The target is histidinol-phosphate aminotransferase 2 from Pseudomonadota: MQDTEYLEEGRRLNESGMLQLQEGFRELGLGWIPSKGNFICVDLGQVAAPVFQGLLREGVIVRPVANYGMPNHLRITIGLPAENSRFLEALAKVLARG

The starting antibody Fv, numbered sequentially along each chain: VH: EVQLVESGGGLVQPGGSLRLSCAASGFTINEYAMHWVRQAPGKGLEWVGWIAVVNRRTDYADSVKGRFTISADTSKNTAYLQMNSLRAEDTAVYYCARGLAGRYYWGQGTLVTVSS VL: DIQMTQSPSSLSASVGDRVTITCRASQDIYDALAWYQQKPGKAPKLLIYSASTLASGVPSRFSGSGSGTDFTLTISSLQPEDFATYYCQQYLEWPYTFGQGTKVEIK

Predicted complex (target, then binder):
């Protein structure tokens, strides 16, 4: 059934993208909170607001979660491999400045 | 233009020490993870260890843990591999690589020979 | 540790041939697999990451497929410059591990 195959392909891509982001966070020395959804929360180990603003300047939009009592975290929507790579490179660049 | 240039390789006796350098240009090393990978002559590739330059976290393959130390000096844009208590099986070309999550760029390598 | 088993260890082929190299992981690595080309005396060069994503500047005759434990690198029309040793690498977890290599010789 084409709809079931499409949904399963989407779930597989989501799992692979989440693991790609997790490996990037590990390589950057960062933590994260696992999710079953299409997102992951990175633990920056520092206040997230300046990092959020830096990512905006790099053209990368992420979701702050300080209003949920998580001022050191950002919520990242999982994309395709190239999109996740672009995000990881932008994040690393922003962290290098700060 | 991105370059990674390894240096400091040479001949050393078992039990000796050597420090390798990985000089980066065209990018800032704290913008990436830095890895060391080695290749024994005529053999395959073996991951040695890693540093997250921005926060100085490191980890190592079991085969070198306790003997090798990875560090970085951002003012010189250079990563280092300090190798102590060297063994004959450490003989290899040592590469540094930068990257994140599968997208790695490698330097030219530097040869370390551990021999009596 | 995740073990990567590559086959064949070597092959000979003619210019224009389709070449297929396989890589098997000892456990599920999802898509966390890269393929490298290494020519004698040179550093490995990235061909493919995320199992099937072609790296920038790599000719389109190279392609990757597979997920989970079984992966394939395909060269659709072998060229003289493709003489090299090819490695797969998992990057799901440390230590990163590599296949034993496949030497491709041009007849």
């Amino acid at each position: 059934m084409q709809d079931t195959e499409y949904l399963e392909e989407g779930r597989r891509l989501n799992e692979s993208g989440m693991l790609q982001l997790q490996e990037g966070f590990r390589e950057l020395g960062l933590g994260w909170i696992p999710s079953k959804g299409n997102f992951i929360c990175v633990d920056l180990g520092q206040v997230a607001a300046p990092v959020f603003q830096g990512l905006l300047r790099e053209g990368v939009i992420v979701r702050p979660v300080a209003n949920y009592g998580m001022p050191n975290h950002l919520r990242i929507t999982i994309g395709l491999p190239a999109e996740n790579s672009r995000f990881l490179e932008a994040l690393a660049k922003v962290l290098a400045r700060g | 233009e991105v370059q990674l240039v390894e240096s400091g390789g040479g001949l050393v006796q078992p039990g000796g020490s050597l420090r390798l350098s990985c000089a980066a240009s065209g990018f800032t090393i704290n913008e990436y993870a830095m890895h060391w990978v080695r290749q024994a002559p005529g053999k395959g590739l073996e991951w040695v260890g890693w540093i997250a330059v921005v926060n100085r976290r490191t980890d190592y393959a079991d085969s070198v843990k306790g003997r090798f130390t990875i560090s970085a000096d951002t003012s010189k844009n250079t990563a280092y591999l300090q190798m102590n208590s060297l063994r004959a099986e450490d003989t290899a070309v040592y590469y540094c690589a930068r990257g994140l999550a599968g997208r790695y760029y490698w330097g030219q390598g530097t040869l370390v020979t551990v021999s009596s | 540790d995740i073990q990567m088993t590559q086959s064949p260890s070597s092959l000979s082929a003619s210019v224009g041939d389709r070449v297929t190299i396989t890589c098997r992981a000892s456990q599920d690595i999802y898509d966390a697999l890269a393929w490298y080309q290494q020519k004698p005396g040179k550093a490995p060069k990235l061909l493919i990451y995320s199992a099937s994503t072609l790296a920038s500047g790599v000719p389109s005759r190279f392609s990757g497929s597979g997920s989970g434990t079984d992966f394939t690198l395909t060269i659709s029309s072998l060229q003289p410059e493709d003489f090299a040793t090819y490695y797969c690498q998992q990057y799901l977890e440390w230590p990163y591990t590599f296949g034993q290599g496949t030497k491709v010789e041009i007849k």

All structures and binding outcomes here are computed predictions, not measurements.

Q: How does VH A52N/VL Y49N affect predicted affinity?

A: It falls. VH Ala52 in CDR-H2 rests against target Leu28, whereas Asn hydrogen-bonds to the backbone of target Glu27, and VH Trp50 loses its own bond to that backbone. The exchange may be a poor one, though the peripheral framework edit at VL 49 could also contribute.

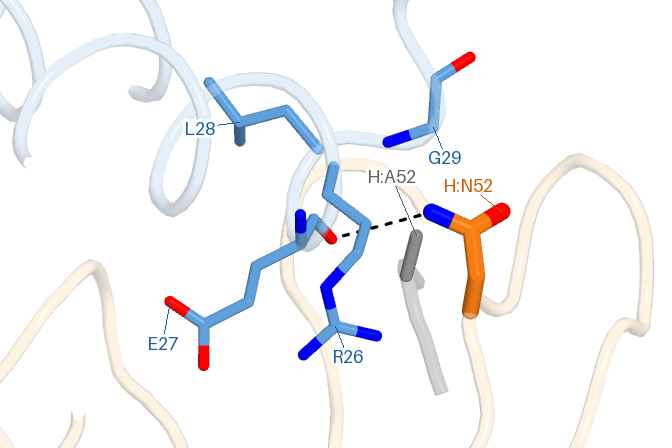
VH A52N near target Glu27 and Leu28, with the old side chain gray, the new one orange and target residues blue. Dashes in these pictures mark polar contacts in a single prediction; only those that persist from model to model count as bonds in the text.

Q: Is VH N30V/V54T tolerated?

A: Yes, predicted affinity is about unchanged. VH Val30 in CDR-H1 touches target Ala96 as Asn did. In CDR-H2, the more polar Thr54 gives up Val's contact with target Leu95 and only grazes Leu28. The starting design stays.

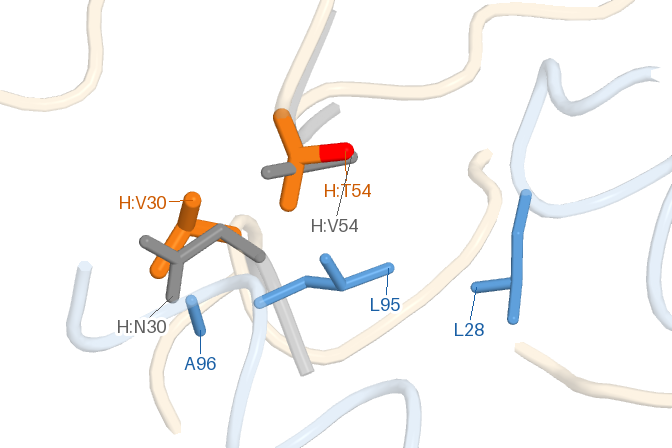
VH N30V/V54T with target Leu28, Leu95 and Ala96.

Q: Should VH G99P/L100P go into affinity maturation?

A: No, predicted binding is far weaker. In CDR-H3, VH Leu100 lies against target Glu27, Leu28 and Leu88, while Gly99 skims Glu27. The variant cannot be placed reliably on the target, perhaps because consecutive prolines constrain the loop.

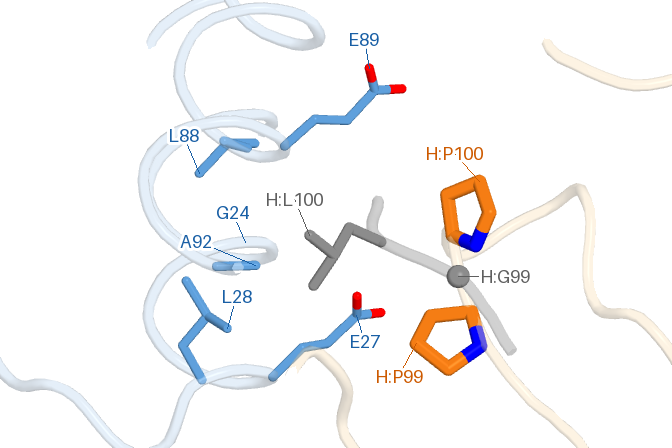
VH G99P/L100P with target Glu27, Leu28 and Leu88.

Q: Would you expect VH W50R to destabilise the complex?

A: Yes, the model suggests so. VH Trp50 in CDR-H2 both presses against target Glu27 and hydrogen-bonds to its backbone. Arg keeps the contact, but loses the bond and forms no salt bridge. The rigid indole apparently suits this spot better than a flexible positive charge.

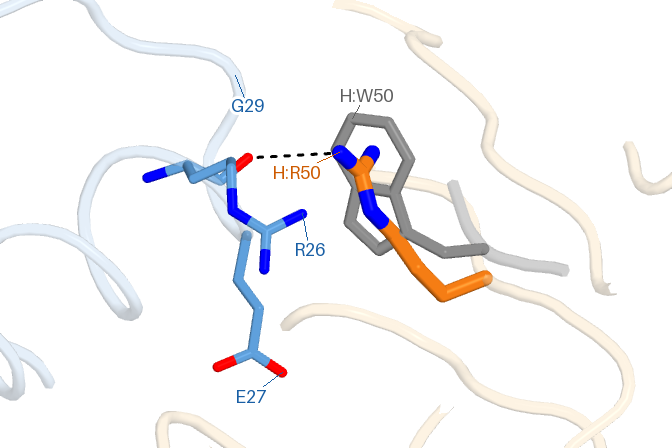
VH W50R beside target Glu27.

Q: Does VH R103N make a worse binder than the best design so far?

A: No, predicted binding is about the same, and the edit is left out. VH Arg103 in CDR-H3 contacts target Ser85 and forms a salt bridge with Glu89; the shorter, neutral Asn hardly reaches either. The bridge may add little, as is common where water competes for charges.

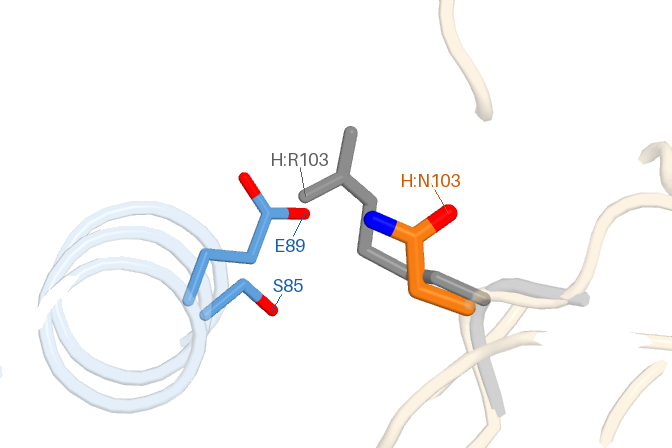
VH R103N with target Ser85 and Glu89.

Q: Could you check whether VL Y91S/W94F improves on the best design so far?

A: It does in the prediction, and both CDR-L3 edits are carried forward. VL Tyr91 only brushes target Glu23, but the small Ser hydrogen-bonds to it. VL Phe94 keeps Trp's contact with target Arg26, and VH Leu100 gains one with target Glu89. The new bond is a plausible cause, though neither edit is tested alone.

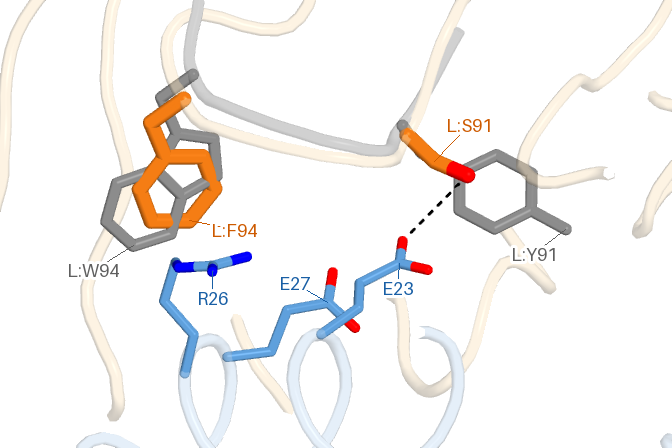
VL Y91S/W94F with target Glu23 and Arg26.

Q: What does VL D31N/E93Q do to predicted affinity?

A: It lowers it. VL Asn31 in CDR-L1 sits closer to target Ser16, while Gln93 in CDR-L3 loses Glu's faint contact with target Arg26. Across the interface, VH Asn55 and Arg57 lose bonds to the target backbone at Leu28 and Gly29. Removing two negative charges may shift the whole pose.

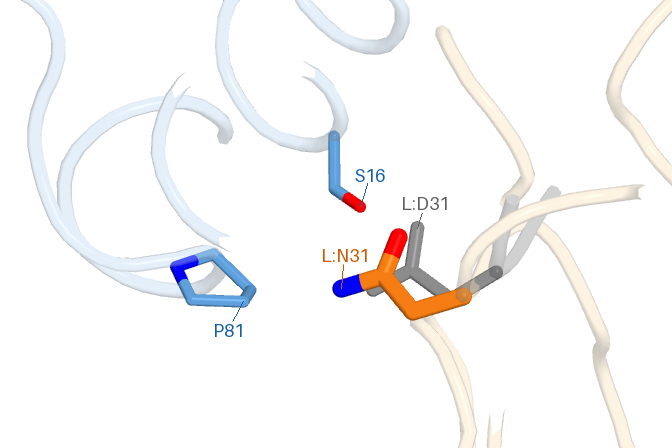
VL D31N with target Ser16 and Pro81.

Q: Can the binder take VH A33G/A52Q without losing affinity?

A: No, a loss is predicted. VH Gly33 and Gln52 both hydrogen-bond to the backbone of target Glu27, and Gln also touches Leu28 and Gly29. But VH Trp50 loses both its bond and its packing with Glu27. As with Asn52, a larger polar residue seems to compete with Trp50, although both come with a second edit.

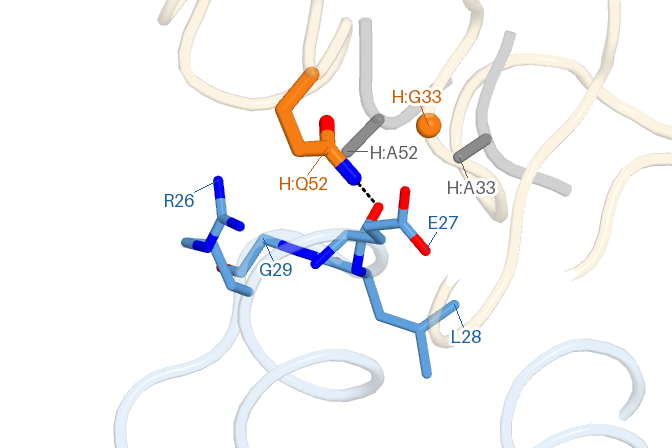
VH A33G/A52Q with target Glu27, Leu28 and Gly29.

Q: Is VH G99A worth taking into affinity maturation?

A: Yes, predicted binding improves, and the edit is kept. Like Gly, VH Ala99 scarcely meets target Glu27, so direct contact does not explain the gain. Ala may steady CDR-H3: VH Leu100 moves from target Leu88 toward Ala92. VH Asn30 also gains a bond to the backbone of target Ala96, while VH Ala101 loses one to Glu27.

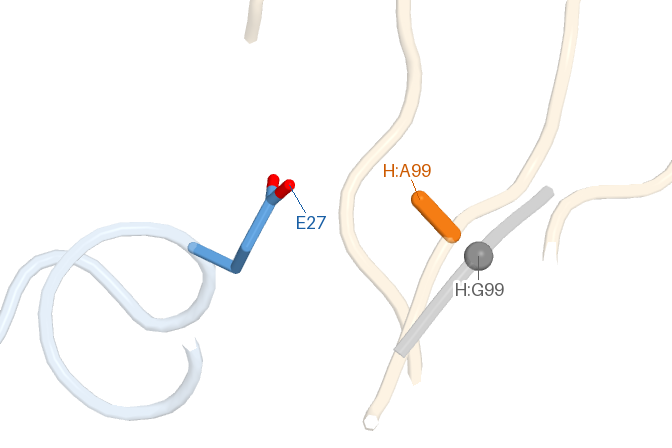
VH G99A near target Glu27.

Q: Is VH N55R/VL F94R likely to destabilise the complex?

A: Yes, severely in the model. VH Asn55 in CDR-H2 hydrogen-bonds to the backbone of target Leu28 and Gly29, whereas Arg merely touches Gly29. VL Arg94 replaces aromatic packing on target Arg26 with a like charge close by. Either change could be costly.

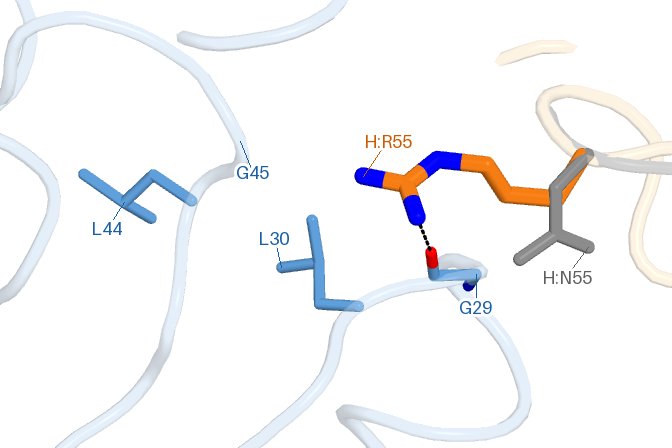
VH N55R with target Gly29 and Leu30, the old binder laid onto the new pose.

Q: Is the binder worse with VH N55R/VL S91Y than the best design so far?

A: Yes, it is predicted to bind far worse. VH Arg55 bonds to the backbone of target Gly29 and Leu44 but loses Leu28. VL Tyr91 leans on target Glu23, and VH Tyr104 loses its bond to target Glu27. Arg55 appears in two steep declines, which casts suspicion on it without isolating it.

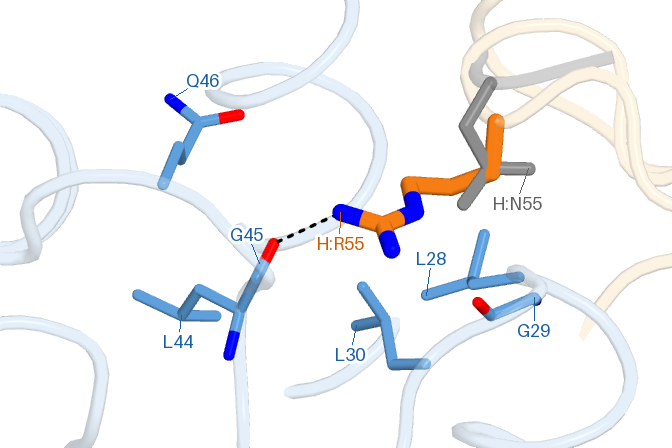
VH N55R with target Leu28, Gly29, Leu30 and Leu44.

Q: Would you check whether VH N30D/L100E beats the best design so far?

A: It does not; predicted binding is much poorer. VH Asp30 loses Asn's bond to target Ala96. VH Leu100 nestles against target Leu28, Glu89 and Ala92, but Glu makes no lasting contact, and VH Arg103 loses its salt bridge. A carboxylate probably fits badly on a greasy patch bordered by acids.

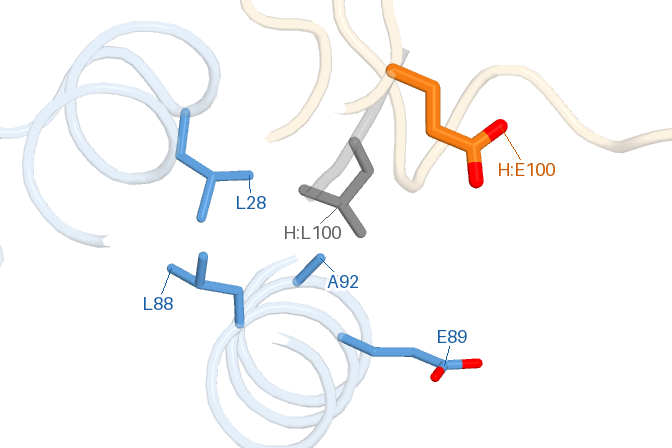
VH L100E with target Leu28, Leu88, Glu89 and Ala92.

Q: How does predicted affinity respond to VH R57K/A99V?

A: It rises, and both edits are carried forward. VH Lys57 touches target Gly29 as Arg did. The bulkier VH Val99 now packs against target Glu27, and VH Trp50 gains another bond to that residue, though VH Asn30 lets go of target Ala96. A snugger fit around Glu27 may be responsible, but the edits are not separated.

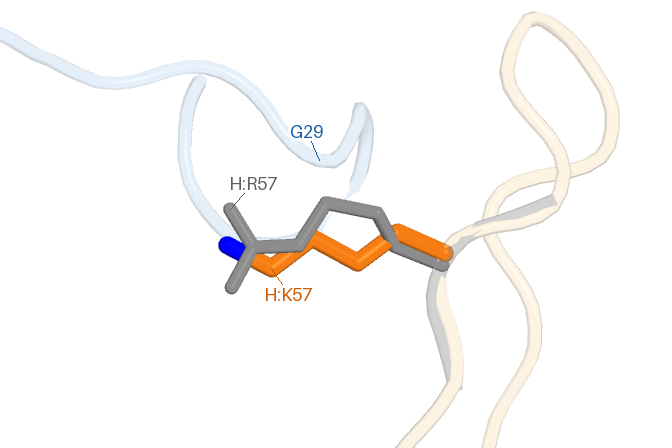
VH R57K beside target Gly29.

Q: Is VH R103V/VL L92D tolerated?

A: No, predicted affinity drops sharply, and the model finds no dependable binding position. The edits replace VH Arg103, the partner of target Glu89, and VL Leu92, whose backbone bonds to target Arg26. Since Asn103 was tolerated earlier, Asp92 near the hydrophobic target Leu19 is a suspect, though Val103 could also disturb its loop.

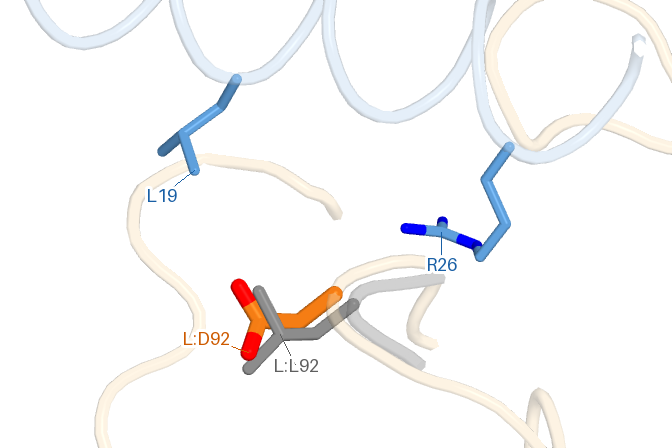
VL L92D with target Leu19 and Arg26, the variant laid onto the earlier design's pose.

Q: Does VL F94Y belong in affinity maturation?

A: No, it greatly weakens predicted binding. VL Tyr94 lies against target Arg26 just as Phe does, yet VH His35 and Trp50 lose their hydrogen bonds to target Glu27. The added hydroxyl may disrupt that neighbouring network.

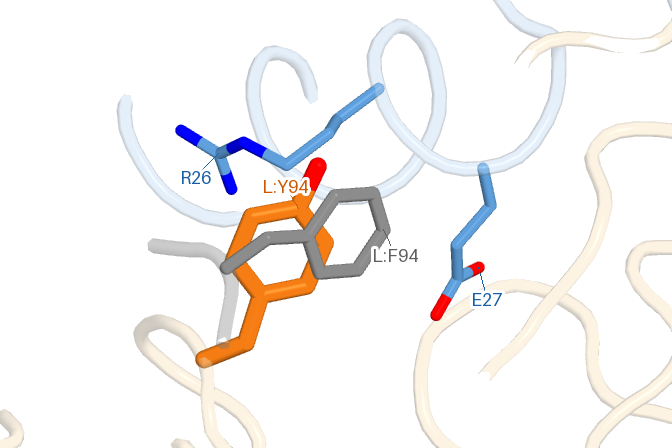
VL F94Y with target Arg26 and Glu27.

Q: Would you expect VH N30H/R103K to destabilise the complex?

A: No, predicted stability is about the same, and the edits are not adopted. VH His30 restores a bond to the backbone of target Ala96, and VH Lys103 keeps the salt bridge with target Glu89. Both positions seem to have some latitude.

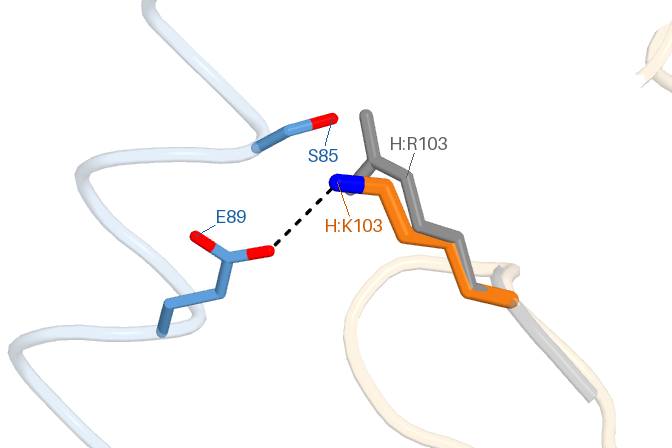
VH R103K with target Ser85 and Glu89.

The best design overall carries VH R57K/G99V and VL Y91S/W94F, and is predicted to bind far better than the start: VH: EVQLVESGGGLVQPGGSLRLSCAASGFTINEYAMHWVRQAPGKGLEWVGWIAVVNRKTDYADSVKGRFTISADTSKNTAYLQMNSLRAEDTAVYYCARVLAGRYYWGQGTLVTVSS VL: DIQMTQSPSSLSASVGDRVTITCRASQDIYDALAWYQQKPGKAPKLLIYSASTLASGVPSRFSGSGSGTDFTLTISSLQPEDFATYYCQQSLEFPYTFGQGTKVEIK

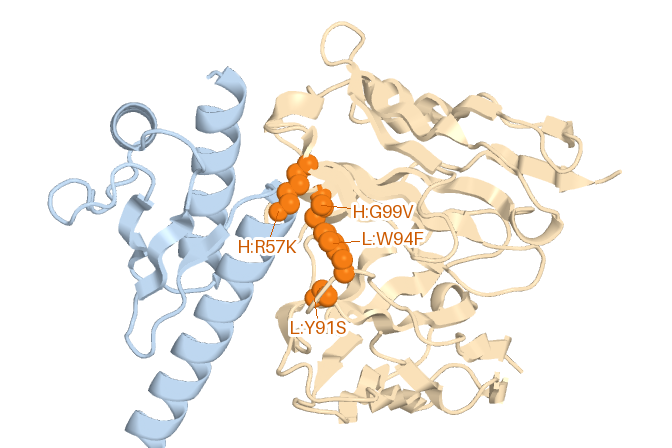
The final complex, with the target pale blue, the binder pale orange and side chains that differ from the start as orange spheres.

Above all, the predictions favor enclosing target Glu27. VH His35, Trp50 and Tyr104 and VL Tyr96 supply hydrogen bonds, while VH Ala33 and Val99 supply compact nonpolar packing. Next door, they favor a small Ala at VH 52 against target Leu28, and Asn at VH 55 to bond with the target's loop backbone.

Target Arg26 and Glu23 are best served in these models by Phe at VL 94 and a small hydroxyl side chain at VL 91. The helix bearing target Glu89 and Ala92 appears to want a hydrophobic Leu at VH 100. VH 30 and 103 look more forgiving.

The predictions disfavor Arg at VH 50 and Tyr at VL 94. With less certainty, because these edits came in pairs, they also argue against larger polar residues at VH 52, Arg at VH 55 or VL 94, acids at VH 100 or VL 92, neutralising both VL Asp31 and Glu93, and consecutive prolines in CDR-H3. A new contact seems to be worth little if it disturbs the network around target Glu27.